# Fitting a nanobody to a clostridial immunity protein

A binding site that mixes greasy and charged side chains poses a double problem: the binder must cover the nonpolar surface while leaving each charge either a partner or access to water. The target here, an Immunity protein 30 domain-containing protein from Clostridium, presents such a site. It is mostly helical, with methionines, leucines and aromatic rings set among acidic residues and lysines.

Target sequence: MNNGVFVKNCKNMSLKLFEVMEIEFEDSTEFDRQMLAMFSFGMISAYGMEEKVAVDVVSVTTEYVLIKVFKYSKEQAKTFLKLLINSTKKEQNPTYYRIIHEGIEMYYEYAKDECDKMFDRIMKMYLAFKKK

The binder is a nanobody (VHH), whose three binding loops, CDR1, CDR2 and CDR3, extend from a supporting framework.

Starting nanobody sequence: QVQLQESGGGLVQPGGSLRLSCAASGFISRNSLLSWVRQAPGEGREWVSSIAVRNDATFYAKSVKGRFTIARDNVKNTLYLLMDSLKSDDTAVYYCAKERRPFSDEVESWGQGTQVTVSS

Here is the predicted structure of the unmutated complex.
């Protein structure tokens, strides 16, 4: 797959999360954006694995999405990307690990246009996080 | 603004059942999240269960899953909590609440509460 096509598809896939939740970006909170970004990283990682995209391309694409979709600064996106990569290990951050892995599963729901399943998965994590 | 009123609380023995109702007056938008939250004496509020108006998806706290059932009747504009296998730890004032949308950090409307007491 061409890297430009991969980046475009990952951007569109990440934008879909706001559509699924029926949230305008301008009405989103920082908590909303961080949670959806973690789902996006999981989805991008699953898509990259399916298309056999190199890991460094997945990382650069994730940074680009953090900037263009989630409106983080270049320095914020680099810092958050480090956190996302470290959180692929359960012992580092079990909650973020769980959300990232829910994003991996959600990629397949996205690919099938199963928006209600995506909504339910995001809601499950929202309630688990907020009830604490 | 939606006004919420709980009813159906009371005194029940351990292992017993109750059904709580929350009558809503006013408009409930498709994006709303409706919830039951409880507060025991001297404790903070504890989330119990939610239902998303959009698709009627239900969510439960671990402490009540398998014992409690949340439901709503769109025609009557009423939220329900069916409580089975009640334990003394379930003793609390139960509130219904409406959030404008899922991820909102603020409850838009609260009911006045209904007391549930589980005691021998």
């Amino acid at each position: 797959m061409n890297n430009g096509v991969f980046v475009k598809n990952c951007k569109n896939m990440s934008l879909k999360l706001f559509e699924v939740m029926e949230i305008e970006f301008e009405d989103s909170t920082e908590f909303d954006r961080q949670m959806l970004a973690m789902f996006s990283f999981g989805m991008i990682s699953a898509y990259g694995m399916e298309e056999k995209v190199a890991v460094d391309v997945v990382s650069v694409t994730t940074e680009y999405v953090l900037i263009k979709v989630f409106k983080y600064s270049k320095e914020q996106a680099k810092t958050f990307l480090k956190l996302l990569i470290n959180s692929t290990k359960k012992e580092q951050n079990p909650t973020y690990y769980r959300i990232i892995h829910e994003g991996i599963e959600m990629y397949y729901e996205y690919a099938k246009d199963e928006c209600d399943k995506m909504f339910d998965r995001i809601m499950k994590m929202y309630l688990a996080f907020k009830k604490k | 603004q939606v006004q919420l009123q709980e009813s159906g609380g009371g005194l029940v023995q351990p292992g017993g059942s109750l059904r709580l109702s929350c009558a809503a007056s006013g408009f409930i938008s498709r994006n709303s999240l409706l919830s039951w939250v409880r507060q025991a004496p001297g404790e903070g509020r504890e989330w119990v269960s939610s239902i998303a108006v959009r698709n009627d998806a239900t969510f439960y706290a671990k402490s009540v899953k398998g014992r409690f059932t949340i439901a709503r009747d769109n025609v009557k504009n009423t939220l329900y909590l069916l409580m089975d296998s009640l334990k003394s730890d379930d003793t609390a004032v139960y509130y219904c609440a409406k959030e404008r949308r899922p991820f909102s950090d603020e409850v838009e409307s609260w009911g006045q509460g209904t007391q549930v007491t589980v005691s021998s």

Each variant makes one replacement in the best design so far and is compared with that design. All structures and outcomes here come from computational prediction, not from measurement.

## 1. S104M

Replacing serine with methionine at position 104 of CDR3 lowers predicted affinity. S104 hydrogen-bonds through its backbone to the target's Y126. Methionine has the same backbone groups, so its extra bulk may be what disturbs the loop, but the variant cannot be placed reliably enough to tell.

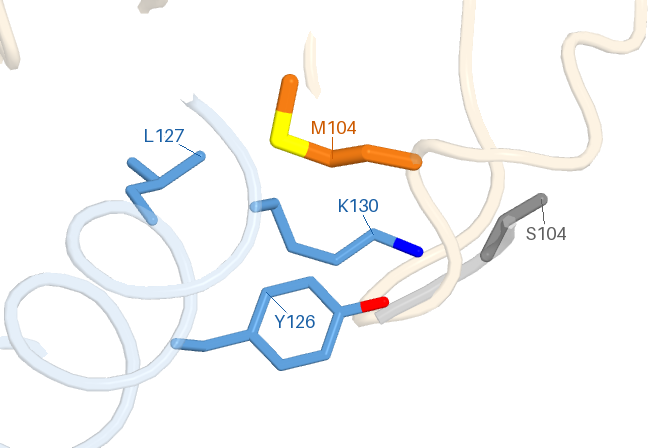
S104M near target Y126, L127 and K130, with the old side chain in gray, the new one in orange and target residues in blue. Each close-up shows one of several predicted models, with close polar atoms joined by dashes; a bond that most other predictions lack is treated as absent in the text.

## 2. R54I

With R54I in CDR2, the modelled interaction gets weaker. The arginine forms a salt bridge with target E22, hydrogen-bonds to the backbone of V20, and rests against E22 and F119. Isoleucine offers nonpolar surface but neither a charge nor a side-chain donor. Its contacts are uncertain, though losing those polar links is a likely cost.

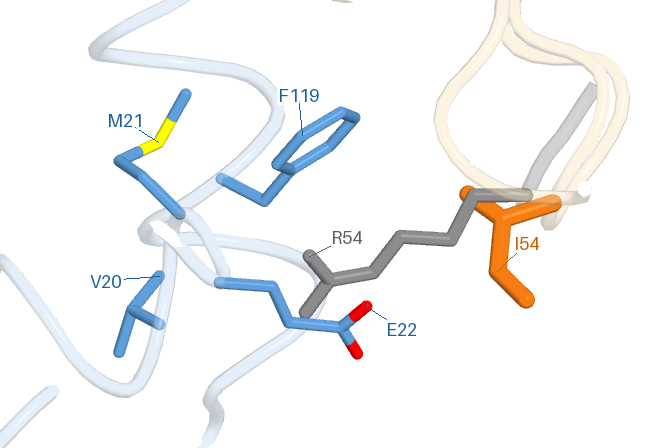
R54I, with the variant laid onto the earlier design's pose, beside target V20, M21, E22 and F119.

## 3. S104R

Predicted affinity falls when S104 in CDR3 becomes arginine. No dependable binding pose emerges, so the fate of the backbone bond to target Y126 is unknown. Since a long charged side chain and a long nonpolar one both do worse than serine, size seems a better explanation than polarity.

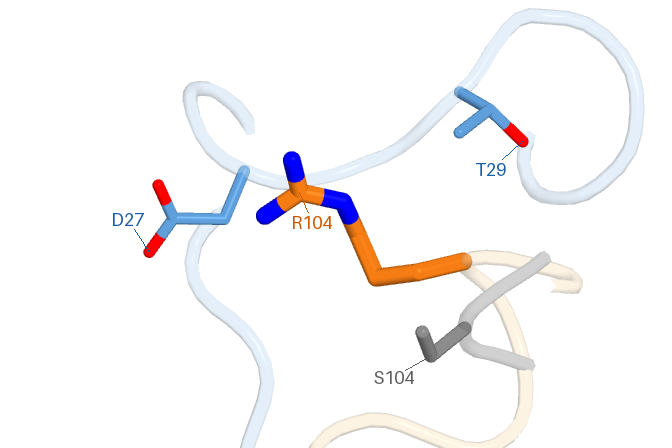
S104R shown with target D27 and T29.

## 4. E99W

E99W, near the start of CDR3, weakens the modelled interaction. The glutamate accepts a hydrogen bond from target Y126. Tryptophan cannot fill that acceptor role and needs much more room. Either difference could matter, and the modelled complex is too uncertain to separate them.

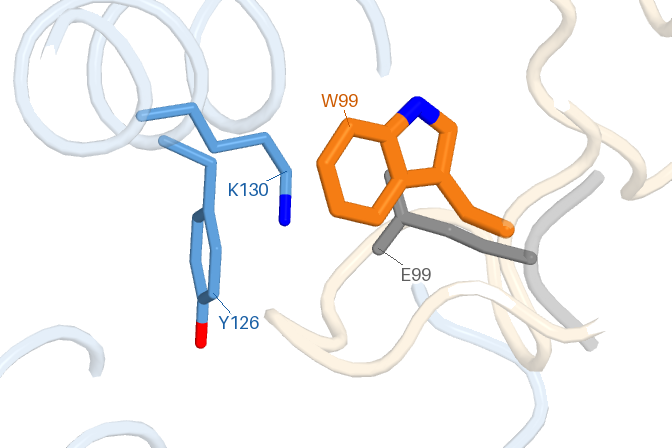
E99W beside target Y126 and K130.

## 5. E99D

When the same glutamate becomes aspartate, predicted affinity drops. The negative charge remains, but on a side chain one carbon shorter, which may no longer reach target Y126. The new contacts cannot be read with confidence. Together, the replacements at position 99 suggest that the placement of the carboxylate matters.

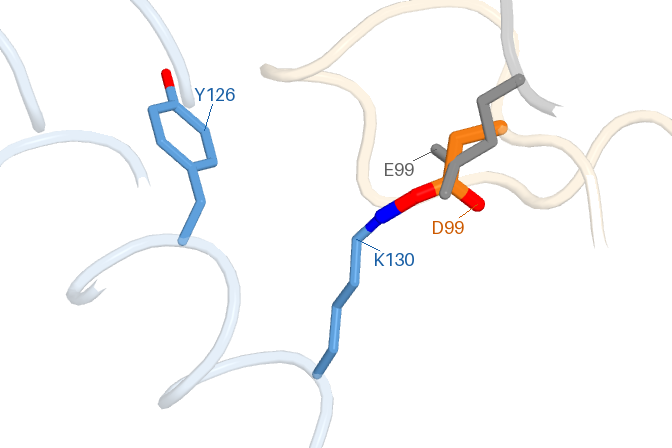
E99D with the target's Y126 and K130.

## 6. D105L

The modelled interaction weakens with D105L in CDR3. The aspartate makes a salt bridge with target K130, whereas leucine has a similar branched shape and no charge. The variant has no trustworthy pose, but leaving that lysine without its partner is a plausible cause.

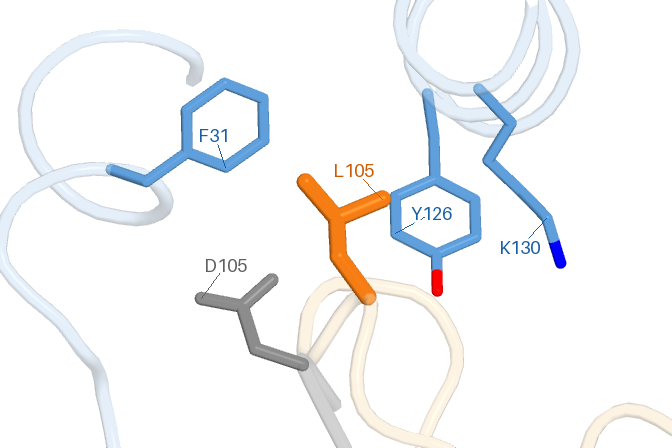
D105L near target F31, Y126 and K130.

## 7. N31T

N31T in CDR1 leaves predicted affinity about where it was. Asparagine only grazes target M21 and E22, and threonine, also small and polar, only grazes E22. Elsewhere, the binder's R54 gains a salt bridge with target D116 and stops packing against E22. These shifts bring no clear advantage, and the starting sequence remains the best design so far.

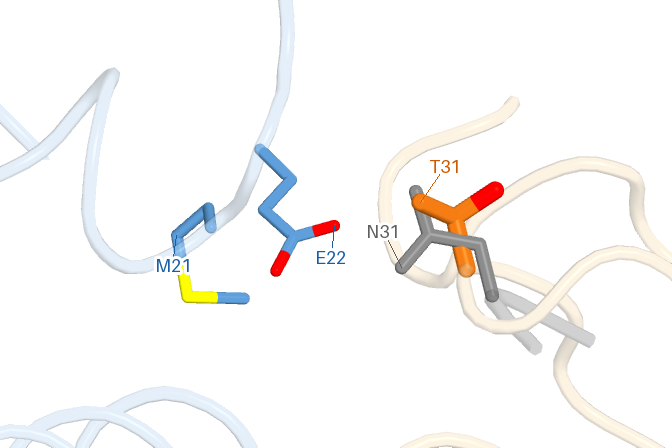
N31T alongside target M21 and E22.

## 8. A57S

Predicted affinity rises with A57S in CDR2. Alanine hardly reaches target D120, whereas serine hydrogen-bonds to it. A hydroxyl gives this carboxylate a partner with little added bulk, which probably explains some of the gain. The binder's E99 also acquires a salt bridge with target K131, and that may contribute. A57S is carried forward.

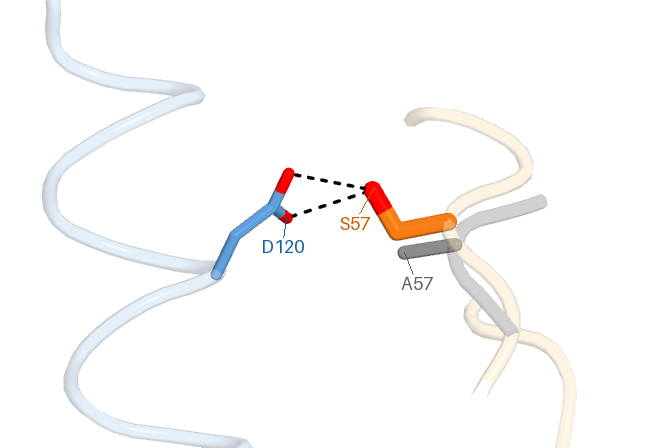
A57S next to target D120.

## 9. F59V

Exchanging F59 in CDR2 for valine makes the modelled interaction weaker. The phenyl ring lies against M123 and L127, nonpolar residues one turn apart on a target helix. Valine is also hydrophobic but is probably too short to span them, although its position in the complex is unresolved.

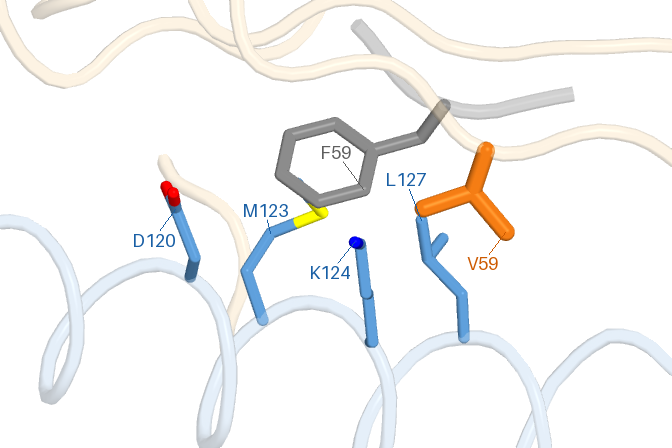
F59V with target D120, M123, K124 and L127.

## 10. A52V

With A52V in CDR2, predicted affinity falls sharply. Alanine's methyl group sits against the ring of target F119, and the valine variant finds no convincing way to dock. The likely reason is crowding: if a methyl already fills this space, a branched side chain would push the surfaces apart.

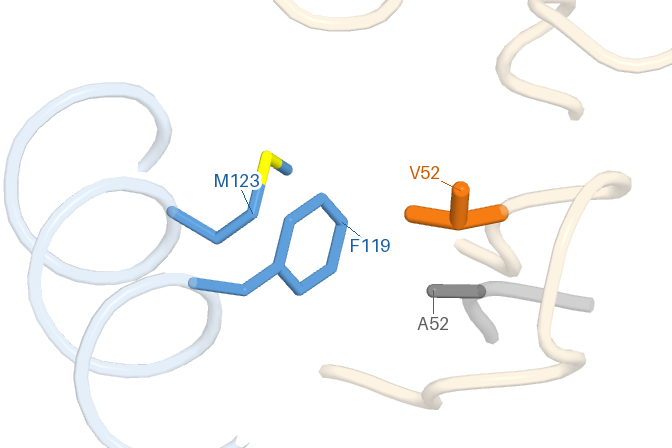
A52V beside target F119 and M123.

## 11. N31K

N31K in CDR1 strengthens the modelled interaction. In the best design so far, the asparagine packs against target E22, while the lysine only brushes it. A positive charge near a glutamate could help at a distance, but no salt bridge appears, and the contacts do not explain the gain. N31K is kept alongside A57S.

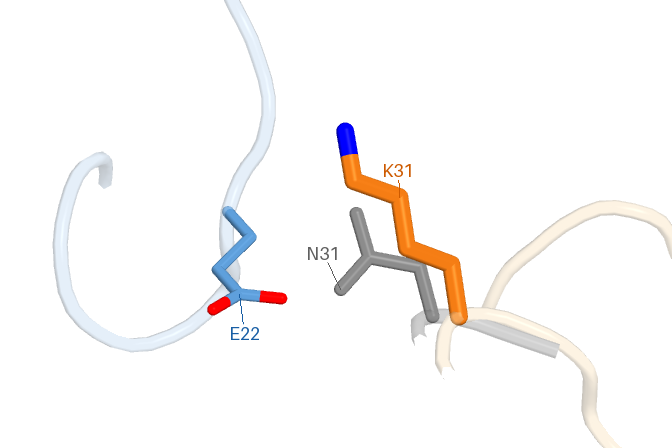
N31K near target E22.

## 12. R100K

The modelled interaction is essentially unchanged by R100K in CDR3. Arginine forms a salt bridge with target D27, while lysine keeps the charge but makes no consistent contact. That bridge therefore seems to add little, as often happens when water competes for charged groups. The best design so far retains R100.

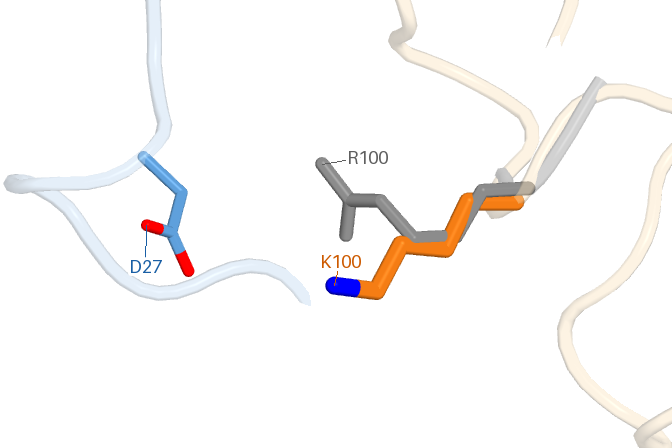
R100K shown with target D27.

## 13. F103M

When F103 in CDR3 becomes methionine, predicted affinity rises. The ring occupies a largely hydrophobic pocket formed by target M21, I23, D32, L36, I122 and Y126. Methionine keeps these contacts except the one with I23, so the gain does not come from touching more residues. Its flexible chain may settle into the pocket more comfortably than a rigid ring. F103M joins the retained replacements.

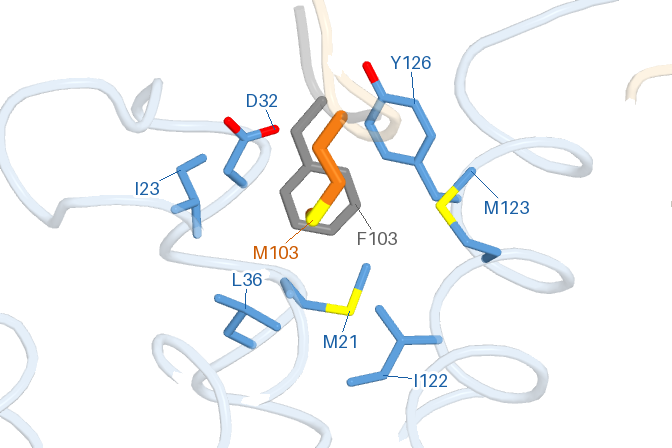
F103M among target M21, I23, D32, L36, I122, M123 and Y126.

## 14. M103V

Putting valine in place of the new methionine makes the modelled interaction much weaker. Valine touches target I23, D32 and Y126 but loses M21, L36 and I122. The binder's nearby R101 also loses its packing against I23 and its salt bridge with D32. Phenylalanine and methionine both reach across this pocket, so the short, branched valine probably leaves it underfilled and unsettles the loop. M103 stays.

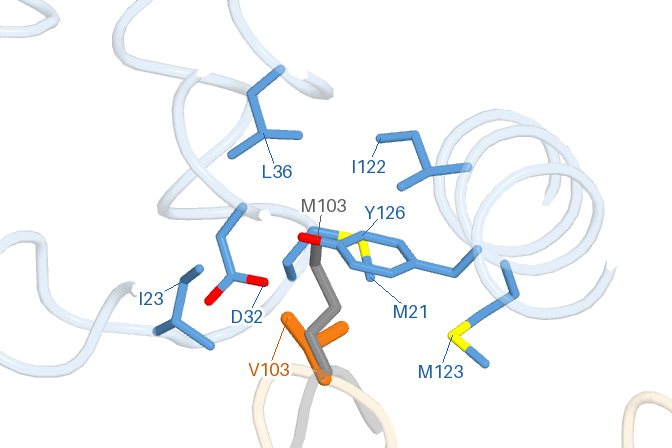
M103V among target M21, I23, D32, L36, I122, M123 and Y126.

## 15. K31L

Predicted affinity holds roughly steady with K31L in CDR1. Leucine packs against target E22, which lysine only skims, but the salt bridge between binder R101 and target D32 disappears. The two changes may offset each other. An uncharged residue doing about as well also suggests that positive charge is not essential here. K31 is retained.

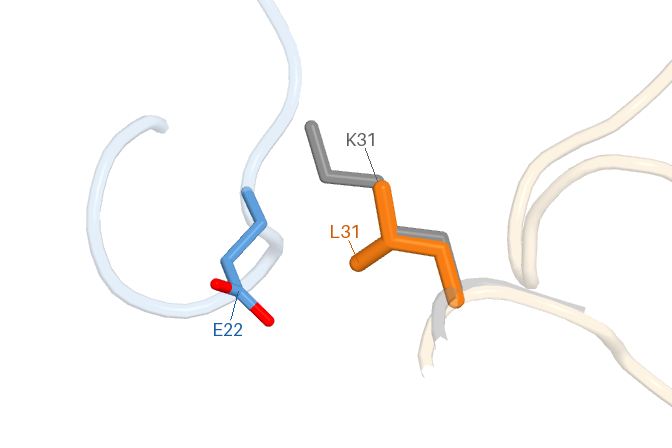
K31L next to target E22.

## 16. P102L

P102L in CDR3 lowers predicted affinity. Proline contacts target F119 and M123, and leucine keeps only F119. The binder's M103 gains a backbone hydrogen bond to target Y126, but its R54 loses the salt bridge with target E22, and its F59 and R101 stop packing against target D120 and I23, respectively. Such scattered changes suggest that proline's rigid ring helps set how the nanobody sits.

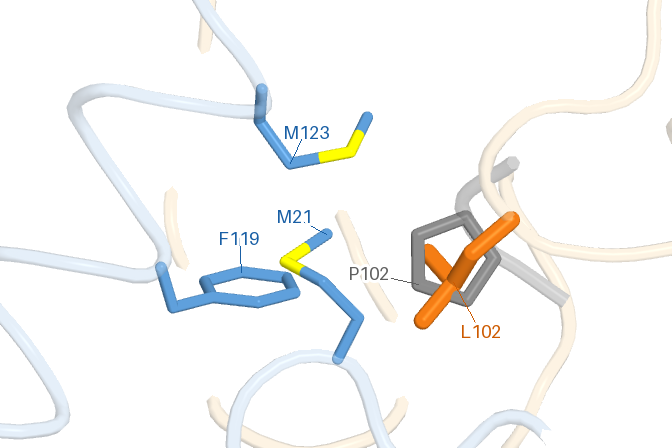
P102L beside target M21, F119 and M123.

## The best design and what the target wants

The best design overall is N31K+A57S+F103M. Its predicted affinity is far higher than that of the starting nanobody, and its interface is modelled with moderate confidence.

Final nanobody sequence: QVQLQESGGGLVQPGGSLRLSCAASGFISRKSLLSWVRQAPGEGREWVSSIAVRNDSTFYAKSVKGRFTIARDNVKNTLYLLMDSLKSDDTAVYYCAKERRPMSDEVESWGQGTQVTVSS

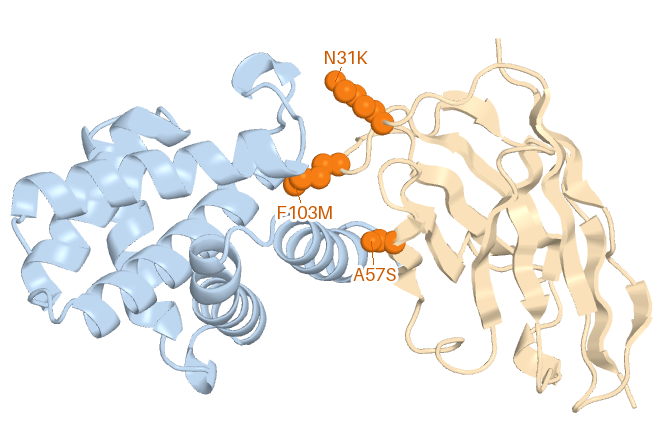
The whole final complex, with the target in pale blue, the binder in pale orange and the side chains of N31K+A57S+F103M as orange spheres.

The predictions favor an interface carried mainly by CDR2 and CDR3, with nonpolar side chains matched to the space available. Binder position 103 needs a hydrophobic residue long enough to reach target M21, L36 and I122, and methionine does best among those tried. Along the target helix bearing F119, M123 and L127, the preferred binder residues are a small alanine at 52, a broad aromatic ring at 59 and proline at 102.

Around this core, the models favor polar partners with the appropriate charge and reach. Binder R54 pairs with target E22 and D116, S57 with target D120, E99 with target K131, and D105 with target K130. Binder positions 31 and 100 are more tolerant: lysine and leucine fare similarly at 31, as do arginine and lysine at 100.

The predictions argue against adding bulk at binder positions 52 and 104, shortening the side chains at 59, 99 and 103, giving up proline at 102, or exchanging the charged residues at 54, 99 and 105 for hydrophobic ones. The steepest predicted losses both come from valine, which seems too large at 52 and too short at 103, so a hydrophobic side chain is expected to help only where its shape fits.